Mutational analysis of a minibinder against a transcobalamin-like protein

The target was a transcobalamin-like C-terminal domain-containing protein from Aspidochirotida, possibly represented here by a single domain. Its binding site consisted mainly of loops and strands and was rich in aromatic residues.

Target sequence: MATEDAVVLFTLEVVDLVHGGAPVTYNDVAVKGENLYHAMCQLEAKPGSNFTFQSLLTSYGHYITVINGLSKDDANDNYWTIRIGNLDHWAPVGVDEFYPKQGDKYIFAFTHIKGEHANTVKM

Starting binder, 81 residues: SGLSEGEREELLKEIRPLIEEFLEIISEKVPPQLVINAASRYKRKGITSLEEMRKEFEPALEEFKGYFTEEEIKEILKRFS

In silico complex, binder last:
């Protein structure tokens, strides 16, 4: 008997801060007792969503490398990042440790980064 | 079977500076998601000794190897071995 069987509905936003353009918003993304990675898999599988992504499984969890056909770019330090609510608030965990909350908004932001901002990951 | 809360707290005082130094070094070149994922793993992993912690650095660098030169890898491993 699972104690966390309730369906959670959240908003997922995808934005390209490097090349610009309007954000793409996915309303009422559903997940039942699972992490953000599983929610993304479910959204991708949903007919008509047009959401796609690719990931690499590492020993530390899934690394999201492509969203809607836009791939990370190591040469230019352009990477997908995860924000909570707005662009100023970085997620402190990866998609495997991230459990969506009812009514929240999460943002995948394609961001130019010099690779020096790990302050939110301190022990 | 594991450490008591007090024993775990004392162990973390010993290994936290080592982990933070490692994460700081790799964050210069490793993409943010990978740094965040690595940090999260260390927080939830049931490490019971400093020796167990040291065993994690080489596999971590192997996964991040493409972001560093061979010379940089050797220097990092030497520092954290």
């Amino acid at each position: 008997m699972a104690t966390e069987d309730a369906v959670v509905l959240f908003t997922l936003e995808v934005v390209d801060l490097v090349h610009g353009g309007a954000p793409v918003t996915y309303n009422d993304v559903a997940v039942k007792g699972e992490n953000l990675y599983h929610a993304m898999c479910q959204l991708e599988a949903k007919p008509g969503s047009n959401f796609t992504f690719q990931s690499l499984l590492t020993s530390y969890g899934h690394y999201i490398t492509v969203i809607n056909g836009l791939s990370k770019d190591d040469a230019n330090d352009n990477y997908w990042t995860i924000r909570i609510g707005n662009l100023d608030h970085w997620a402190p965990v990866g998609v495997d440790e991230f459990y969506p909350k009812q009514g929240d908004k999460y943002i995948f932001a394609f961001t130019h980064i010099k690779g020096e901002h790990a302050n939110t990951v301190k022990m | 079977s594991g450490l008591s809360e007090g024993e775990r707290e004392e162990l973390l005082k010993e290994i936290r500076p080592l982990i933070e130094e490692f994460l700081e070094i790799i964050s210069e070149k490793v993409p943010p998601q990978l740094v965040i994922n690595a940090a999260s793993r260390y927080k939830r992993k049931g490490i019971t000794s400093l020796e167990e912690m040291r065993k994690e650095f080489e596999p971590a660098l192997e996964e991040f190897k493409g972001y560093f030169t061979e010379e940089e890898i050797k220097e990092i491993l030497k520092r954290f071995s």

Binder helix 2 lay across target Y60, Y63, Y79, W90 and V93, while helix 3 met the target loop from T58 to Y60. All structures and changes in binding were computed, and none was measured experimentally. Each step mutated the incumbent, the best design so far, and was judged against it.

Step 1. S27P/N37E was strongly disfavored by the calculation. Binder N37, in helix 2, had rested against target Y60 and hydrogen-bonded to the H62 backbone, whereas binder S27 had only grazed the target. The variant could not be placed reliably. Either a charge at the interface or a proline distorting helix 1 could have been responsible.

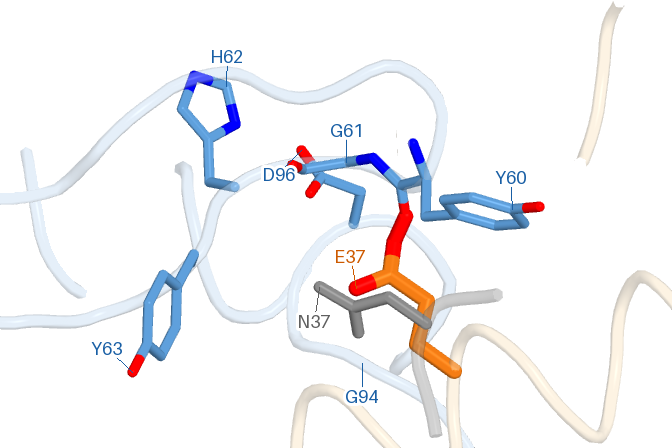
N37E near target Y60, H62 and G94, with the old side chain gray, the new one orange and target residues blue. Only one of the repeated predictions is pictured each time, with dashes for its possible hydrogen bonds; the discussion ignores those that don't recur across predictions.

Step 2. R16S/L23E was predicted to bind much more weakly. In binder helix 1, R16 had leaned on target M123 and L23 had brushed target V121. No dependable complex emerged, perhaps because shortening one side chain and charging the other removed nonpolar support.

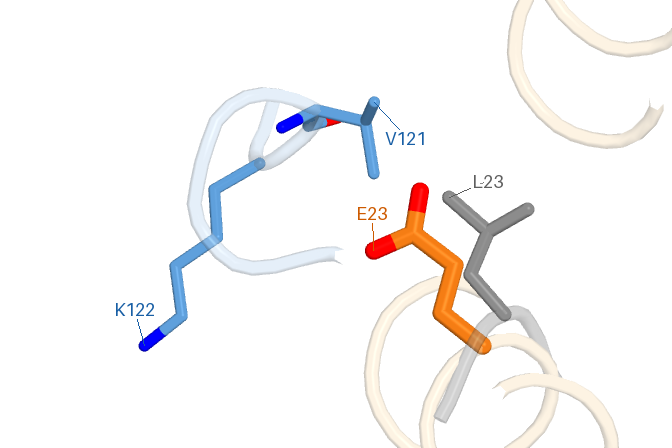
L23E overlaid on the earlier pose, beside target V121 and K122.

Step 3. Y67F was disfavored. Binder Y67, in helix 3, had made only glancing contact with target Y63, K72 and D74, yet removing its hydroxyl left the binding mode uncertain. That group may have suited the charged surroundings, although such light contacts offered little explanation.

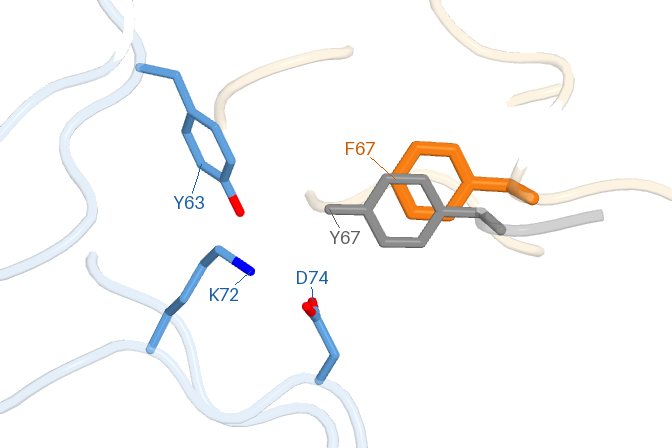
Y67F with target Y63, K72 and D74.

Step 4. The calculation strongly disfavored P31A/A60S. Binder P31, in the loop before helix 2, had nestled against target Y63 and Y79, and binder A60, in helix 3, against target Y60. The variant had no reliable placement. Loss of the rigid proline ring or added polarity beside an aromatic ring were both plausible causes.

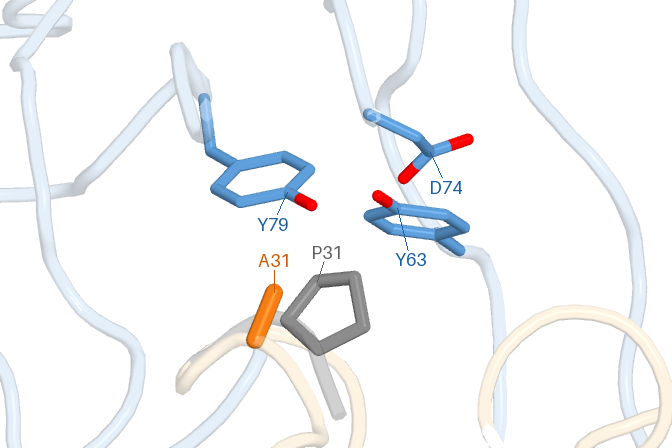
P31A superimposed on the earlier pose, with target Y63, D74 and Y79.

Step 5. E20F/K43H gave far weaker predicted binding. Binder E20 (helix 1) and K43 (helix 2) had only skimmed the target's C-terminal end around M123. These marginal contacts did not explain why a credible complex was lost.

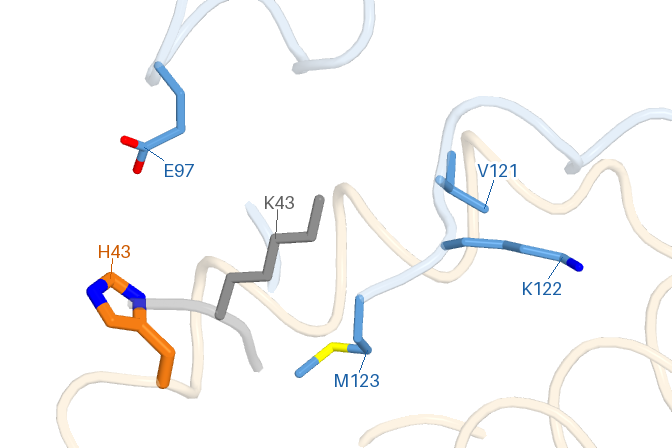
K43H laid over the earlier pose, near target E97 and M123.

Step 6. E28P/R41Q was favored and became the incumbent. In helix 2, binder R41 had hydrogen-bonded to the backbone of target S59; glutamine bonded instead to that of Y60, while still lying against the tyrosine. Binder position 28, in helix 1, stayed peripheral. Binder Y42 gained packing with target Y60, and binder Q33 exchanged its contacts with target I64 and W80 for I82. A better fit around Y60 may have helped, but neither mutation was tested alone.

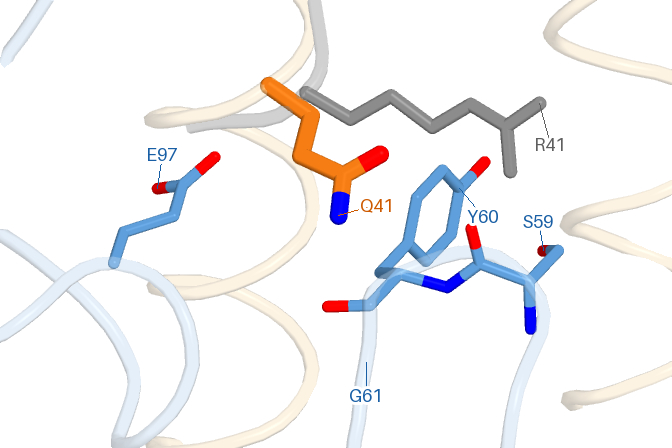
R41Q beside target S59, Y60 and G61.

Step 7. L18E/P28E was predicted to bind more tightly and was carried forward. Both sites lay in binder helix 1. Position 18 had no persistent target contact before or after, and the restored E28 grazed target H117 and A118 as the proline had. Binder L3 gained contact with target W90, but the mutated residues' own contacts did not account for the improvement.

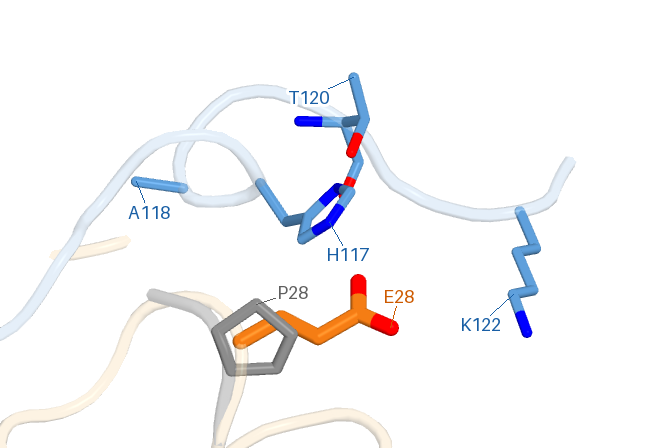
P28E near target H117 and A118.

Step 8. R44T/E75Q was heavily disfavored. The salt bridge from binder R44, in helix 2, to target E97 gave way to a threonine hydrogen bond, and the binder shifted. Binder position 75, in helix 4, made no lasting target contact in either form, so the lost charge pair was the likelier cause.

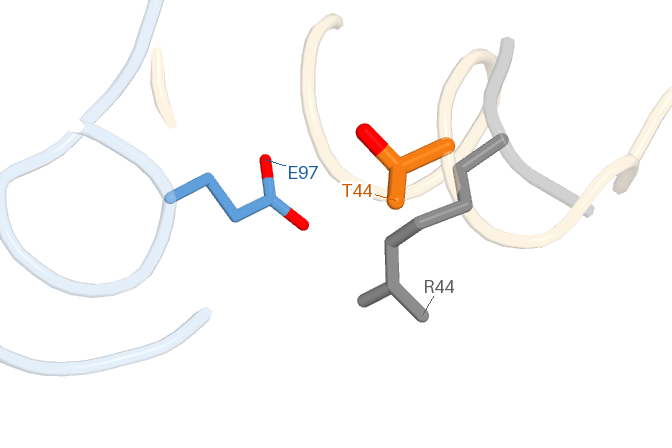
R44T with target E97.

Step 9. With L3F/I36M, predicted binding was much weaker. Binder loop position 3 still contacted target W90, but position 36, in helix 2, kept target P92 and lost V93. Branched isoleucine may have fitted this nonpolar patch better than flexible methionine, though the bulkier F3 could also have contributed.

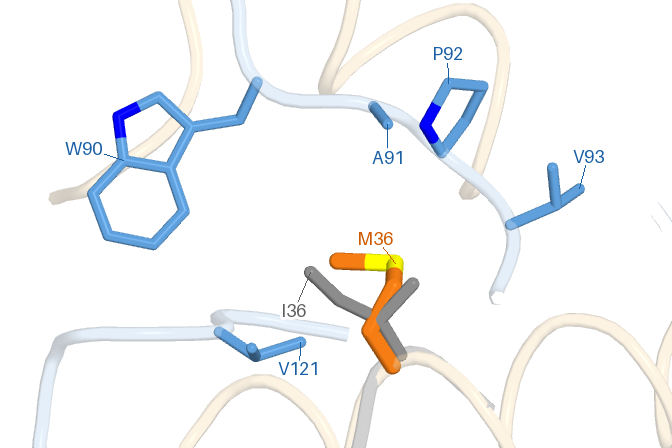
I36M beside target W90, P92 and V93.

Step 10. P59K was favored by the calculation and retained. Binder P59, in helix 3, had made no stable target contact, and lysine only just reached target Y60. The adjacent binder A60, however, gained a hydrogen bond from its backbone to that tyrosine. Removing proline may have let the helix settle against the target loop.

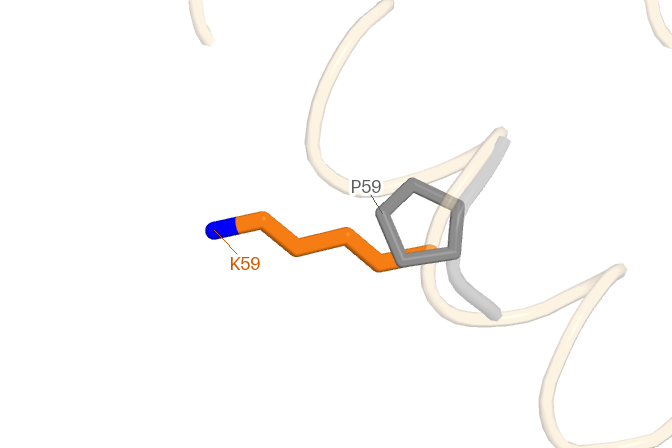
P59K, with no target residue near enough to be drawn.

Step 11. I36R was predicted to bind more weakly. Binder I36 had covered target P92 and V93, whereas arginine reached W90 and V121 and hydrogen-bonded to T120. Binder E24 gained a salt bridge to target K122, while binder S40 lost contact with target V93. The new interactions apparently did not compensate for reduced packing at V93, echoing step 9.

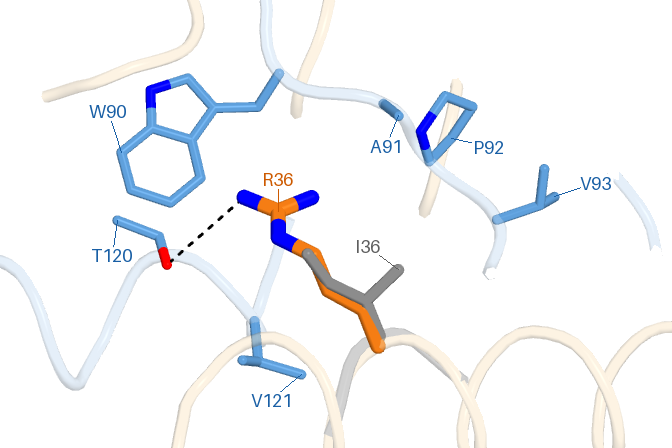
I36R among target W90, P92, V93, T120 and V121.

Step 12. The calculation disfavored E24M/E63L. In binder helix 3, L63 preserved the glutamate's packing with target T58 and Y60 but could not reproduce its hydrogen bonds to the S59 backbone and side chain. In helix 1, binder position 24 lost touch with target K122. Among other changes, binder A60 lost its hydrogen bond to target Y60, and binder Y67 gained one to target D74. Poorer polar anchoring on the target loop was a plausible explanation.

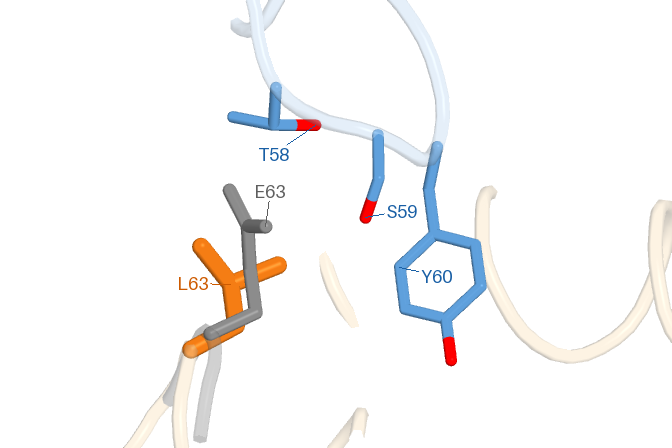
E63L against target T58, S59 and Y60.

Step 13. E7K/N37Q left predicted binding essentially unchanged and was not adopted. Binder position 7, in helix 1, lost its contacts with target H89 and W90. Binder Q37 stayed against target Y60 and hydrogen-bonded to the Y60 and H62 backbones, where asparagine had bonded to that of G94. A longer neutral amide seemed tolerable, although opposing effects could have cancelled.

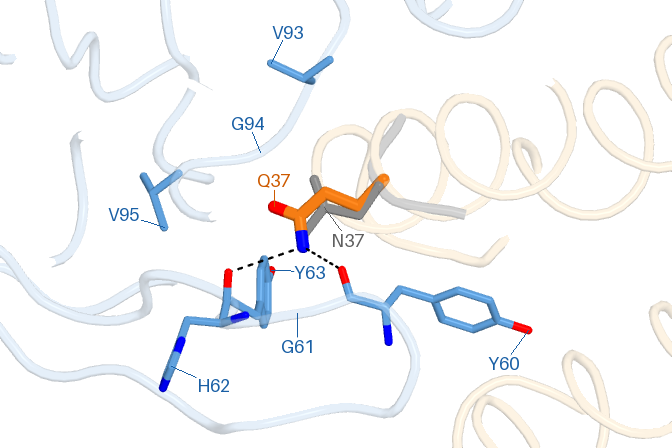
N37Q with target Y60, H62 and G94.

Step 14. R44I/K59M was strongly disfavored. Binder R44 had paired with target E97, while binder K59 had scarcely touched target Y60. The variant yielded no trustworthy complex. Isoleucine cannot form a salt bridge, so the result, like step 8, suggested a need for that charge pair.

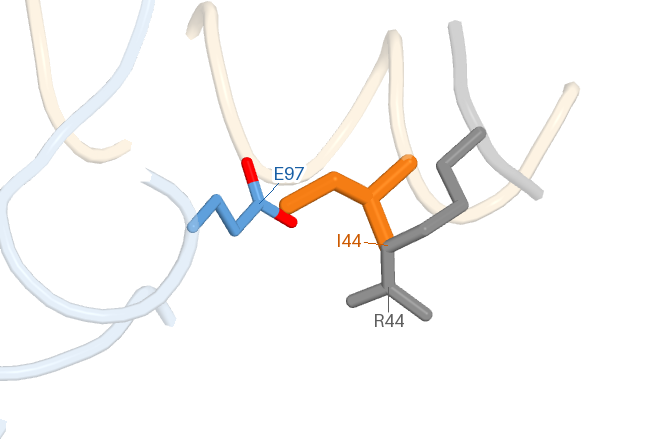
R44I overlaid on the earlier pose, opposite target E97.

Step 15. Q33I/E63K was predicted to bind far more weakly. Binder Q33, in helix 2, had contacted target Y63 and I82 and hydrogen-bonded to the V93 backbone, and binder E63 had bonded to target S59. Removing the amide and reversing the charge probably disrupted these bonds, but the resulting complex was too uncertain to interpret.

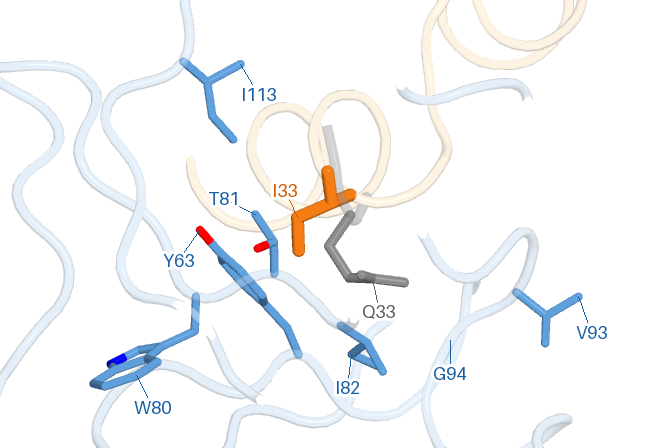
Q33I among target Y63, I82 and V93.

Step 16. For S27T/L34E, predicted binding weakened sharply. Binder S27 had by then come to rest on target A118, hydrogen-bonding to its backbone, and binder L34, in helix 2, had lain against target Y63. No well-defined binding mode remained. A carboxylate beside that ring may have been costly, as may a branched threonine in helix 1.

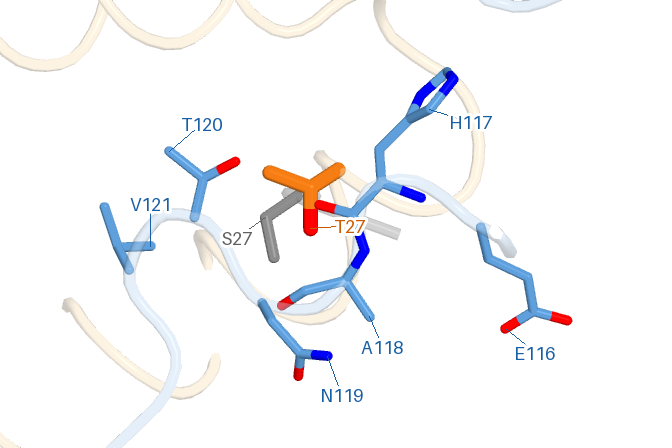
S27T superimposed on the earlier pose, near target H117, A118 and N119.

Step 17. Q41W/Y42F was favored and became the incumbent. Both binder helix 2 positions gave up hydrogen bonds to target Y60: W41 still lay against it, while F42 had no sustained target contact. Binder R44 added packing to its salt bridge with target E97. The broad indole ring may have outweighed the lost bonds, but the two mutations were not separated.

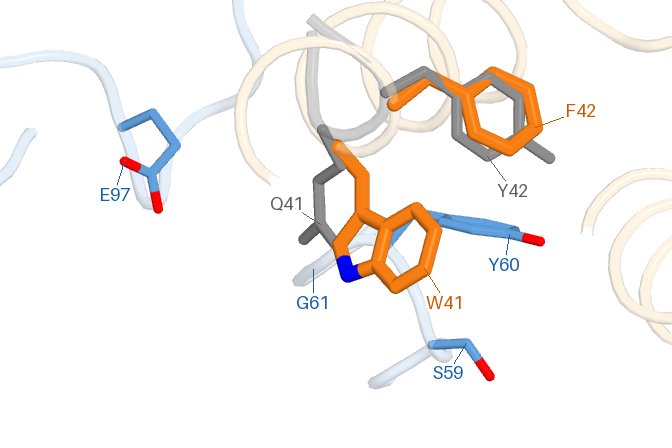
Q41W/Y42F with target S59, Y60, G61 and E97.

The design from step 17 was the best overall. It differed from the start by L18E/R41W/Y42F/P59K, had a confidently modelled interface and was predicted to bind much more tightly.

Final sequence: SGLSEGEREELLKEIRPEIEEFLEIISEKVPPQLVINAASWFKRKGITSLEEMRKEFEKALEEFKGYFTEEEIKEILKRFS

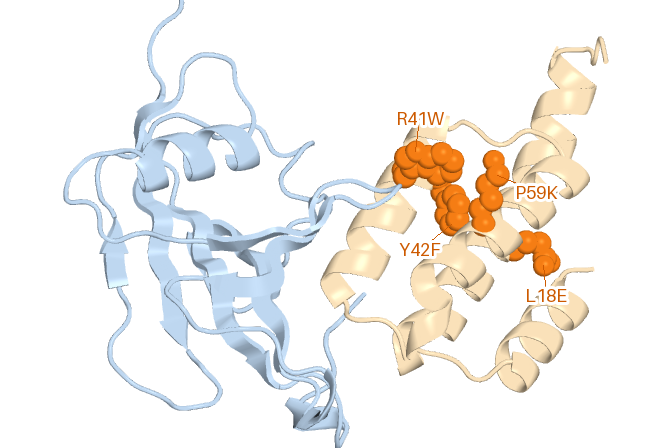
The final complex, with the target pale blue, the binder pale orange and side chains that differ from the start as orange spheres.

Taken together, the predictions favored a binder that surrounded target Y60, using N37, A38 and W41 from helix 2 and A60, E63 and F64 from helix 3. The preferred designs had a neutral amide at binder position 37, an uncharged packing residue at 41, lysine rather than proline at 59, and glutamate at 63 to hydrogen-bond with target S59. Nonpolar binder residues covered the neighboring surface: P31 and P32 at target Y79, with P32 also reaching W90 and I113; L34 at target Y63; and I36 at target P92 and V93. Binder Q33 lay against target Y63 and I82, and binder R44 supplied a positive partner for target E97.

The calculation disfavored arginine at binder position 36 and loss of the Y67 hydroxyl, each tested alone. It also disfavored designs that placed acidic residues at binder positions 34 or 37, or replaced P31, Q33, R44 or E63, although that evidence came from paired mutations. Peripheral sites were not necessarily safe to change, and new polar contacts did not by themselves ensure tighter predicted binding.